# Fitting a nanobody to a DUF2188 domain

How can one binder cover an exposed tryptophan and its nonpolar neighbours while also satisfying the backbone groups and charged side chains around them? That is the problem posed by this site on a DUF2188 domain-containing protein from Nonomuraea. All structures and binding effects described here are inferred by computation, not observed in experiments.

Target sequence: MGHHHTPCTPRPARQLFEITALDAAGEQWHTIGWGVDRAEAETVAQDCVTRPVSPYRAARVRHDGRLIAEHHRRAR

Starting nanobody: EVQLVESGGGLVQPGRSLTLSCAASGFTFDLQIMGWYRQAPGKQRELVAAIFRDAEAIADSVKGRFTISRDNAKNSIYLQMNSLRPEDTALYYCAANERAIRKFYWGQGTQVTVSS

In silico complex, binder last:
């Protein structure tokens, strides 16, 4: 397996964004959706913790195996 | 109503291959993000691979061994699993995201067991 060249990079496939959410009991993270870009995924994650009625207290955006954002419902 | 029907699971020896299939109905197939998750006993359910048009995600633990694909004519996605290892043993779930209405769907799962 050899290194052929560095400057010729094909257009990369877009990497999907995963949104997970932590239920109110705080024990399990569940996938609740995907986004095609960070803006879409962040909107879903933020809405998850800001809506008045939600079973979730936190939401995460993951991309390429990494956690890139985490949002928490504000205490009342 | 949305249905996701998995098939293709089974018991295989290490190093062998399996192909999982998931047939979907109840939504406009090509508009949905679809993928595969797996859950081993005592572990969290984890993303294996997902696909939407020319975009995808694939877990680092299976890169180079597993390939996701889709066939819009058959309303199906597939997971080709090569070079299977005992740590791939899990219940594999088909999943779909109807993003327009923020709904996420799960299949019932198909068991894959990799054992000598």

Numbering runs sequentially along each chain rather than following an antibody scheme, and residues belong to the nanobody unless marked as the target's. Each variant is made from, and compared with, the best design so far, called the template.

## 1. R99S

What is the expected effect of R99S on binding?

Result: Binding is expected to weaken greatly, so the starting design remains the template. R99 in CDR3 lies against target V36 and forms a salt bridge with target E40. The variant has no reliable modelled pose, but short, neutral serine probably supplies neither contact.

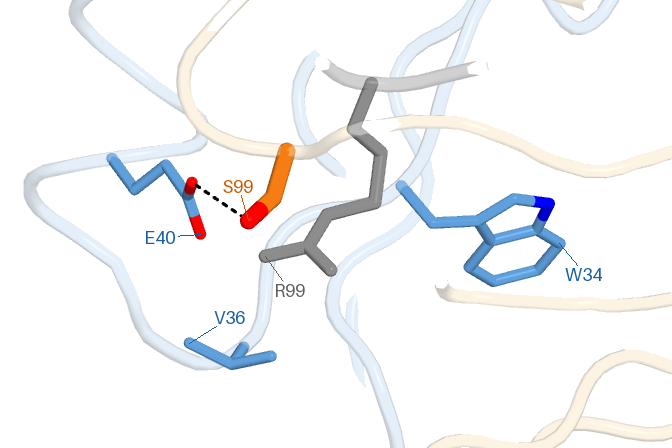
R99S near target W34, V36 and E40, with the old side chain gray, the new one orange and target residues blue. These views use one predicted model apiece and draw its polar contacts as dashes; the description keeps to bonds found in a majority of the models.

## 2. R99Y/R102D/F104Q

Would you expect R99Y/R102D/F104Q to destabilise the complex?

Result: Yes, it is likely much less stable, and the swaps are dropped. In the template, R99 and R102 pair with target E40 and D47, while F104 covers target residues T31 to W34. No clear pose emerges. Removing two positive charges and adding a negative one plausibly suits the target's acidic helix poorly, though no swap is isolated.

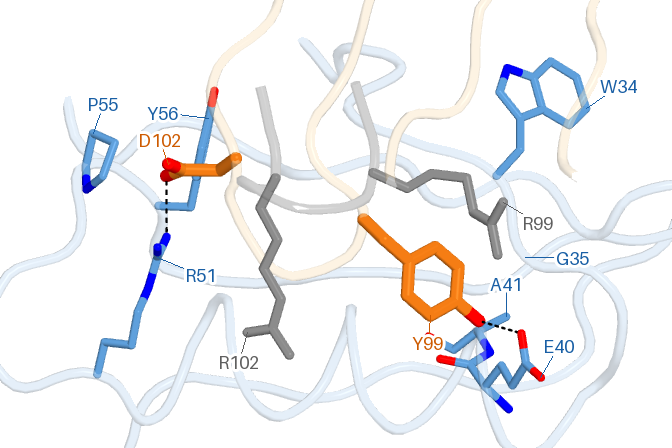
R99Y and R102D near target W34, E40 and R51.

## 3. A50Q

Does the A50Q variant bind more tightly than the template?

Result: No, it is predicted to bind far less tightly, so alanine stays. The methyl group of A50 in CDR2 rests on target W34. The variant cannot be placed confidently, perhaps because a longer, polar side chain has no room beside that ring.

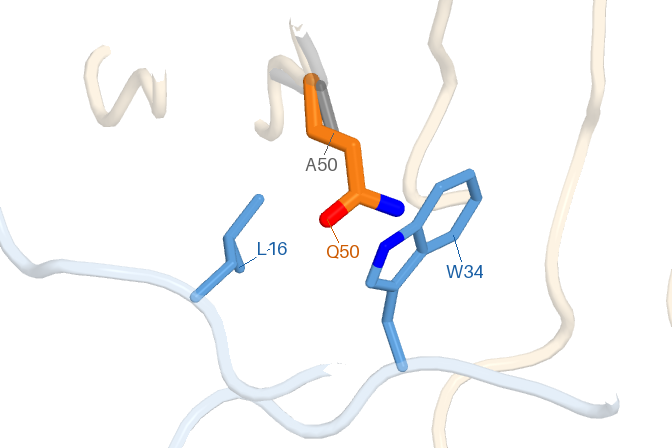
A50Q laid onto the template's pose, near target L16 and W34.

## 4. D54V/N97L/R102A

How is D54V/N97L/R102A expected to affect binding?

Result: A large loss is predicted, and the template stands. D54 only grazes target A13 and R14, but N97 hydrogen-bonds to the backbone of target W34 and R102 pairs with target D47. Leucine and alanine side chains cannot make those polar links. That may explain the loss, although the new pose is uncertain.

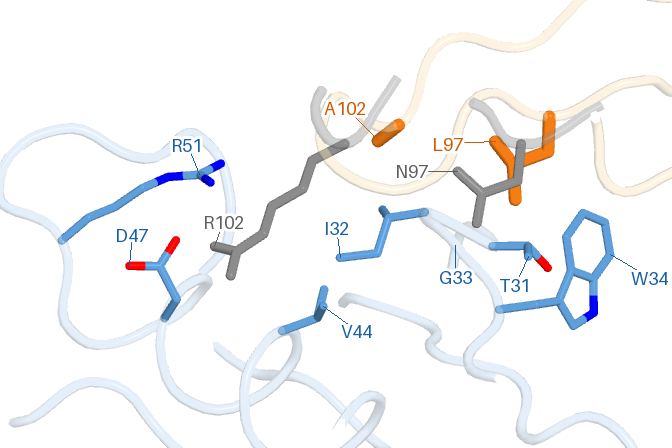
N97L and R102A near target G33, W34 and D47.

## 5. I33W

Is I33W likely to destabilise the complex?

Result: Yes, severe destabilisation is predicted, and the swap is discarded. I33 in CDR1 touches target L16 and W34. Tryptophan is also hydrophobic, but gives no dependable pose, which suggests that its double ring is too bulky here.

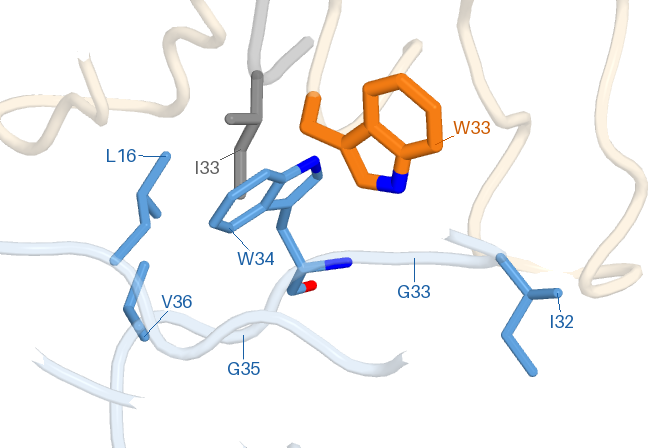
I33W near target L16, W34 and V36.

## 6. A50P/I51W/D54E

Does A50P/I51W/D54E tighten binding?

Result: No, computed binding is far weaker, and the template is unchanged. A50 sits against target W34, whereas I51 and D54 merely brush the target loop spanning A13 to L16. Proline's rigidity or tryptophan's bulk could distort CDR2, but there is no trustworthy pose to show which, if either.

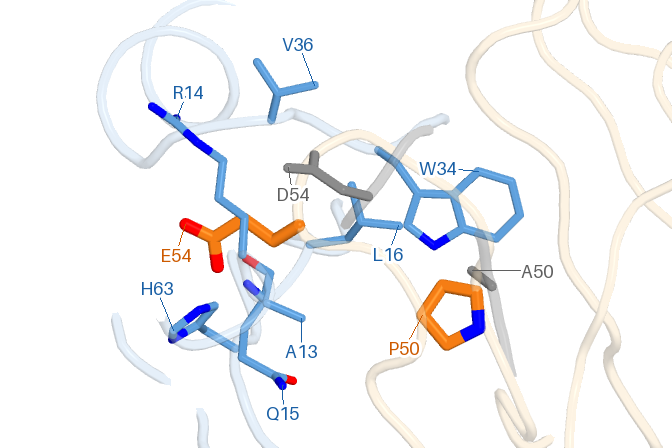
D54E and A50P laid onto the template's pose, near target R14, L16 and W34.

## 7. F104R

What should F104R do to binding?

Result: It is expected to diminish binding sharply, so phenylalanine stays. The F104 ring spreads across target T31, I32, G33 and W34. The variant's placement is unresolved, but a flexible, charged side chain is probably a poor cover for this uncharged stretch of strand.

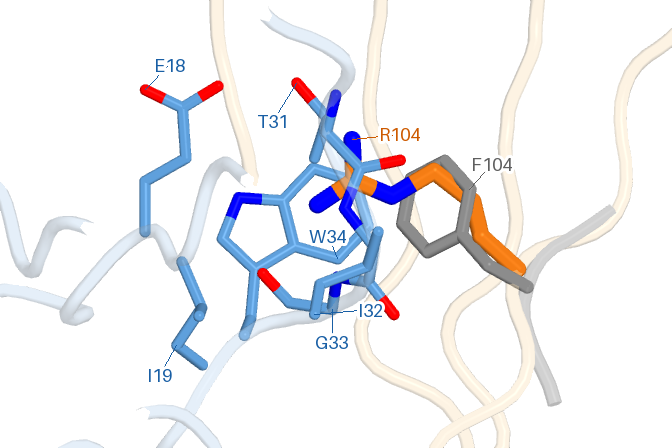
F104R laid onto the template's pose, near target T31, I32, G33 and W34.

## 8. A55W/R102Y/F104L

Would A55W/R102Y/F104L make the complex less stable?

Result: Yes, likely by a wide margin, and none of the swaps is kept. A55 nestles against target R14 and L16, R102 pairs with target D47, and F104 covers the target strand. No convincing pose remains. Crowding, lost charge and a lost ring could each contribute.

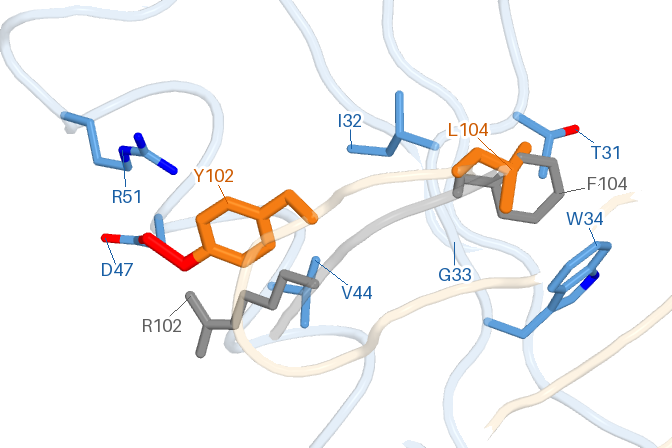
R102Y and F104L near target I32, W34 and D47.

## 9. D54Q/E56R/N97Y

Does the D54Q/E56R/N97Y variant bind more tightly than the template?

Result: Yes, it is predicted to bind more tightly and becomes the template. Y97 lies on target G33 and W34 as asparagine does, but without the hydrogen bond. Q54 makes no lasting contact, and position 56 loses its backbone bonds to target R14 and L16. Elsewhere, A55 gains contact with target Q15 and A57 with target L16, while Y37 loses its hydrogen bond to target T31. Tyrosine's broad ring may outweigh these losses, but the three swaps are not separated.

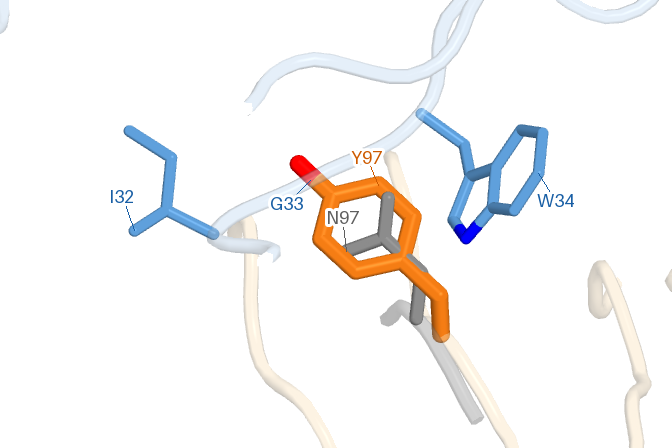
N97Y near target I32, G33 and W34.

## 10. I33V/Q54D

What is the expected effect of I33V/Q54D?

Result: It is expected to enhance binding, and both swaps enter the template. The restored D54 now forms a salt bridge with target R14. The smaller V33 keeps contact with target W34, though both it and A57 lose touch with target L16. The charge pair is a plausible source of the gain, but valine may also fit more easily.

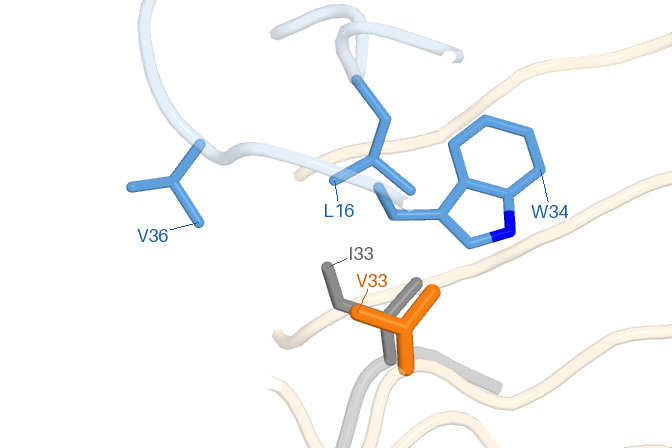
I33V near target L16, W34 and V36.

## 11. V33I/A55I

Would you expect V33I/A55I to destabilise the complex?

Result: Yes, the complex is likely far less stable, so V33 and A55 stay. I33 regains target L16, and I55 touches target Q15 as well as target R14 and L16. These added contacts do not explain the loss. A branched side chain at 55 might strain the neighbouring backbone pairing, but it is not tested alone.

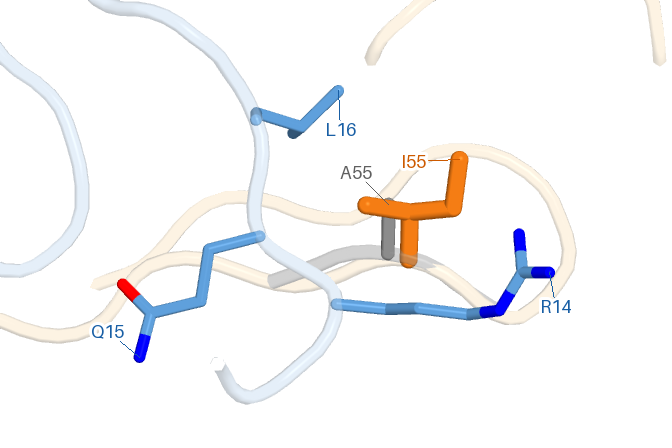
A55I near target R14, Q15 and L16.

## 12. Y97S

Does Y97S give tighter binding?

Result: No, predicted binding is much weaker, and tyrosine is retained. Y97 covers target G33 and W34, while the serine variant has no well-defined pose. Glycine lacks a side chain and leaves room on the target strand, which serine is probably too small to fill.

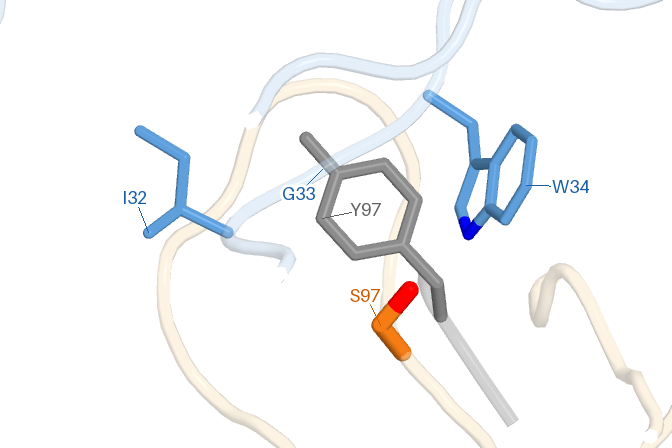
Y97S near target I32, G33 and W34.

## 13. R56H/Y97M/F104N

How should R56H/Y97M/F104N change binding?

Result: A steep drop is expected, and the template stands. In this template, the R56 backbone hydrogen-bonds to target R14 and L16, while Y97 and F104 share target G33 and W34. The variant cannot be positioned reliably. Losing both rings is a plausible cause, consistent with the single swaps at 97 and 104.

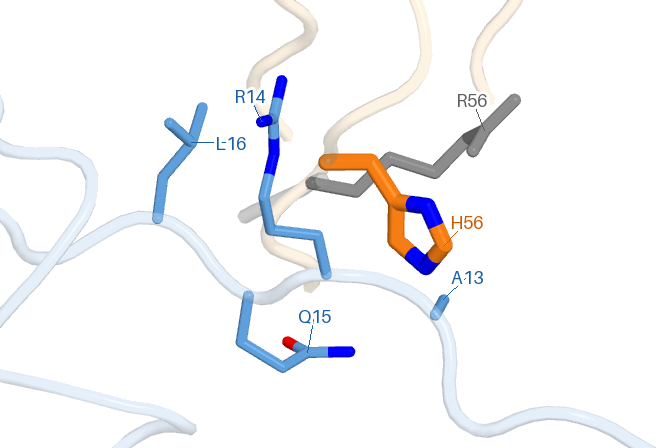
R56H near target R14, Q15 and L16.

## 14. V33L/R56Q/R99W

Is V33L/R56Q/R99W likely to destabilise the complex?

Result: Yes, a large loss of stability is predicted, and the variant is set aside. V33 touches target W34, R56 pairs with the target backbone, and R99 reaches target V36 and E40. The new arrangement is unclear. Tryptophan cannot replace the salt bridge, and leucine may crowd position 33.

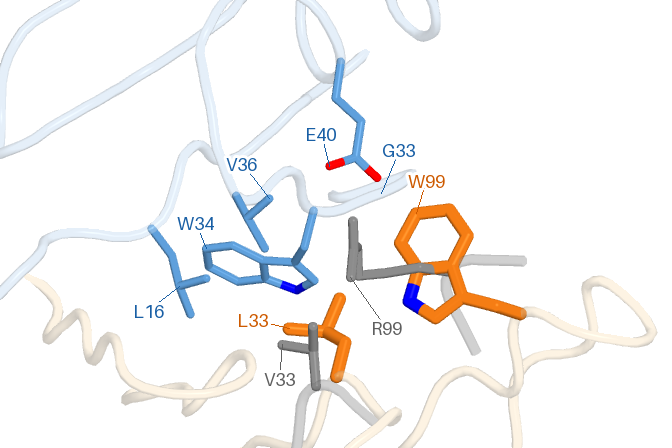
R99W and V33L laid onto the template's pose, near target W34, V36 and E40.

## 15. R56E

Does the R56E variant bind more tightly than the template?

Result: Yes, modelled binding is tighter, and the swap is carried forward. E56 keeps the backbone hydrogen bonds to target R14 and L16 and adds contact with target A13. Glutamate may also suit the positive charge of target R14 better, although no salt bridge appears between them.

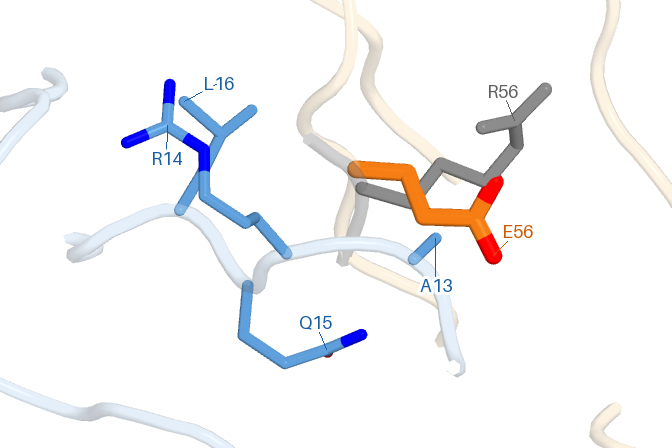
R56E near target A13, R14 and L16.

## 16. Y97H/R102N

What effect is Y97H/R102N expected to have?

Result: Binding is expected to fall greatly, so neither swap is kept. H97 still lies on target G33 and W34 and adds a hydrogen bond to the latter's backbone. However, R102's contact with target V44 and salbridge-forming reach to target D47 are gone, with N102 only skimming target I32 and G33. Losing this hold on the helix seems the likelier cause, though histidine's smaller ring may contribute.

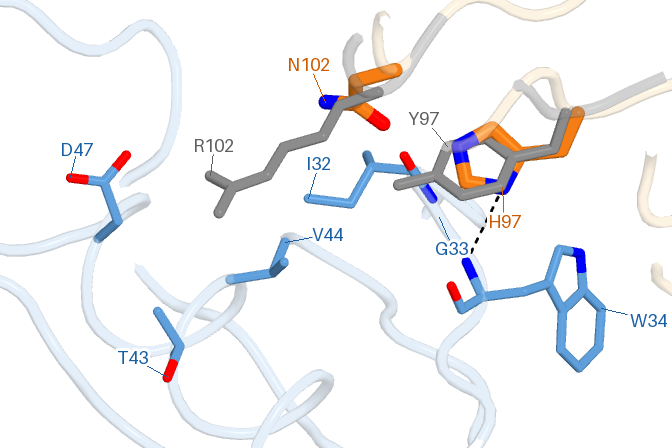
Y97H and R102N near target G33, W34, V44 and D47.

## What this target wants

The best design overall is variant 15, predicted to bind far better than the start. With D54 and E56 restored, it differs from the start only by I33V/N97Y.

Final sequence: EVQLVESGGGLVQPGRSLTLSCAASGFTFDLQVMGWYRQAPGKQRELVAAIFRDAEAIADSVKGRFTISRDNAKNSIYLQMNSLRPEDTALYYCAAYERAIRKFYWGQGTQVTVSS

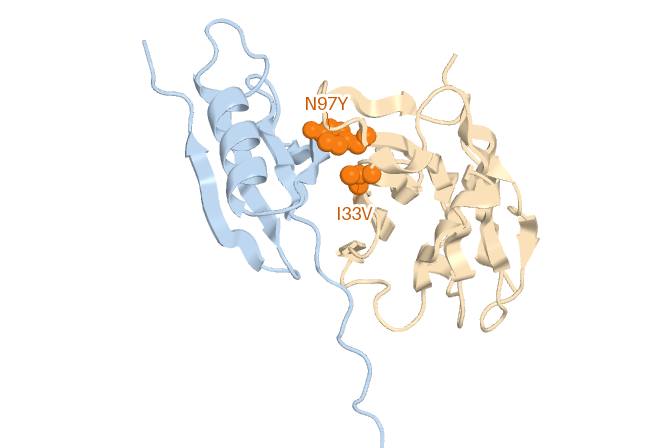
The final complex, with the target pale blue, the nanobody pale orange and the side chains that differ from the start as orange spheres.

The predictions favor a close-fitting, largely nonpolar surround for target W34: compact V33 and A50, supported by Y37 and L47, with aromatic Y97 and F104 along the target strand. F52 covers target L16 and V36.

Around that core, they favor complementary charges, with R99 and R102 facing target E40 and D47, and D54 facing target R14. Alanine at 55 and glutamate at 56 suit the stretch where the two backbones pair.

They disfavor extra bulk at 33 or 50, and possibly at 55, along with loss of the rings at 97 and 104 or of the arginine at 99. Replacing R102 also looks costly, though it is only tested alongside other swaps.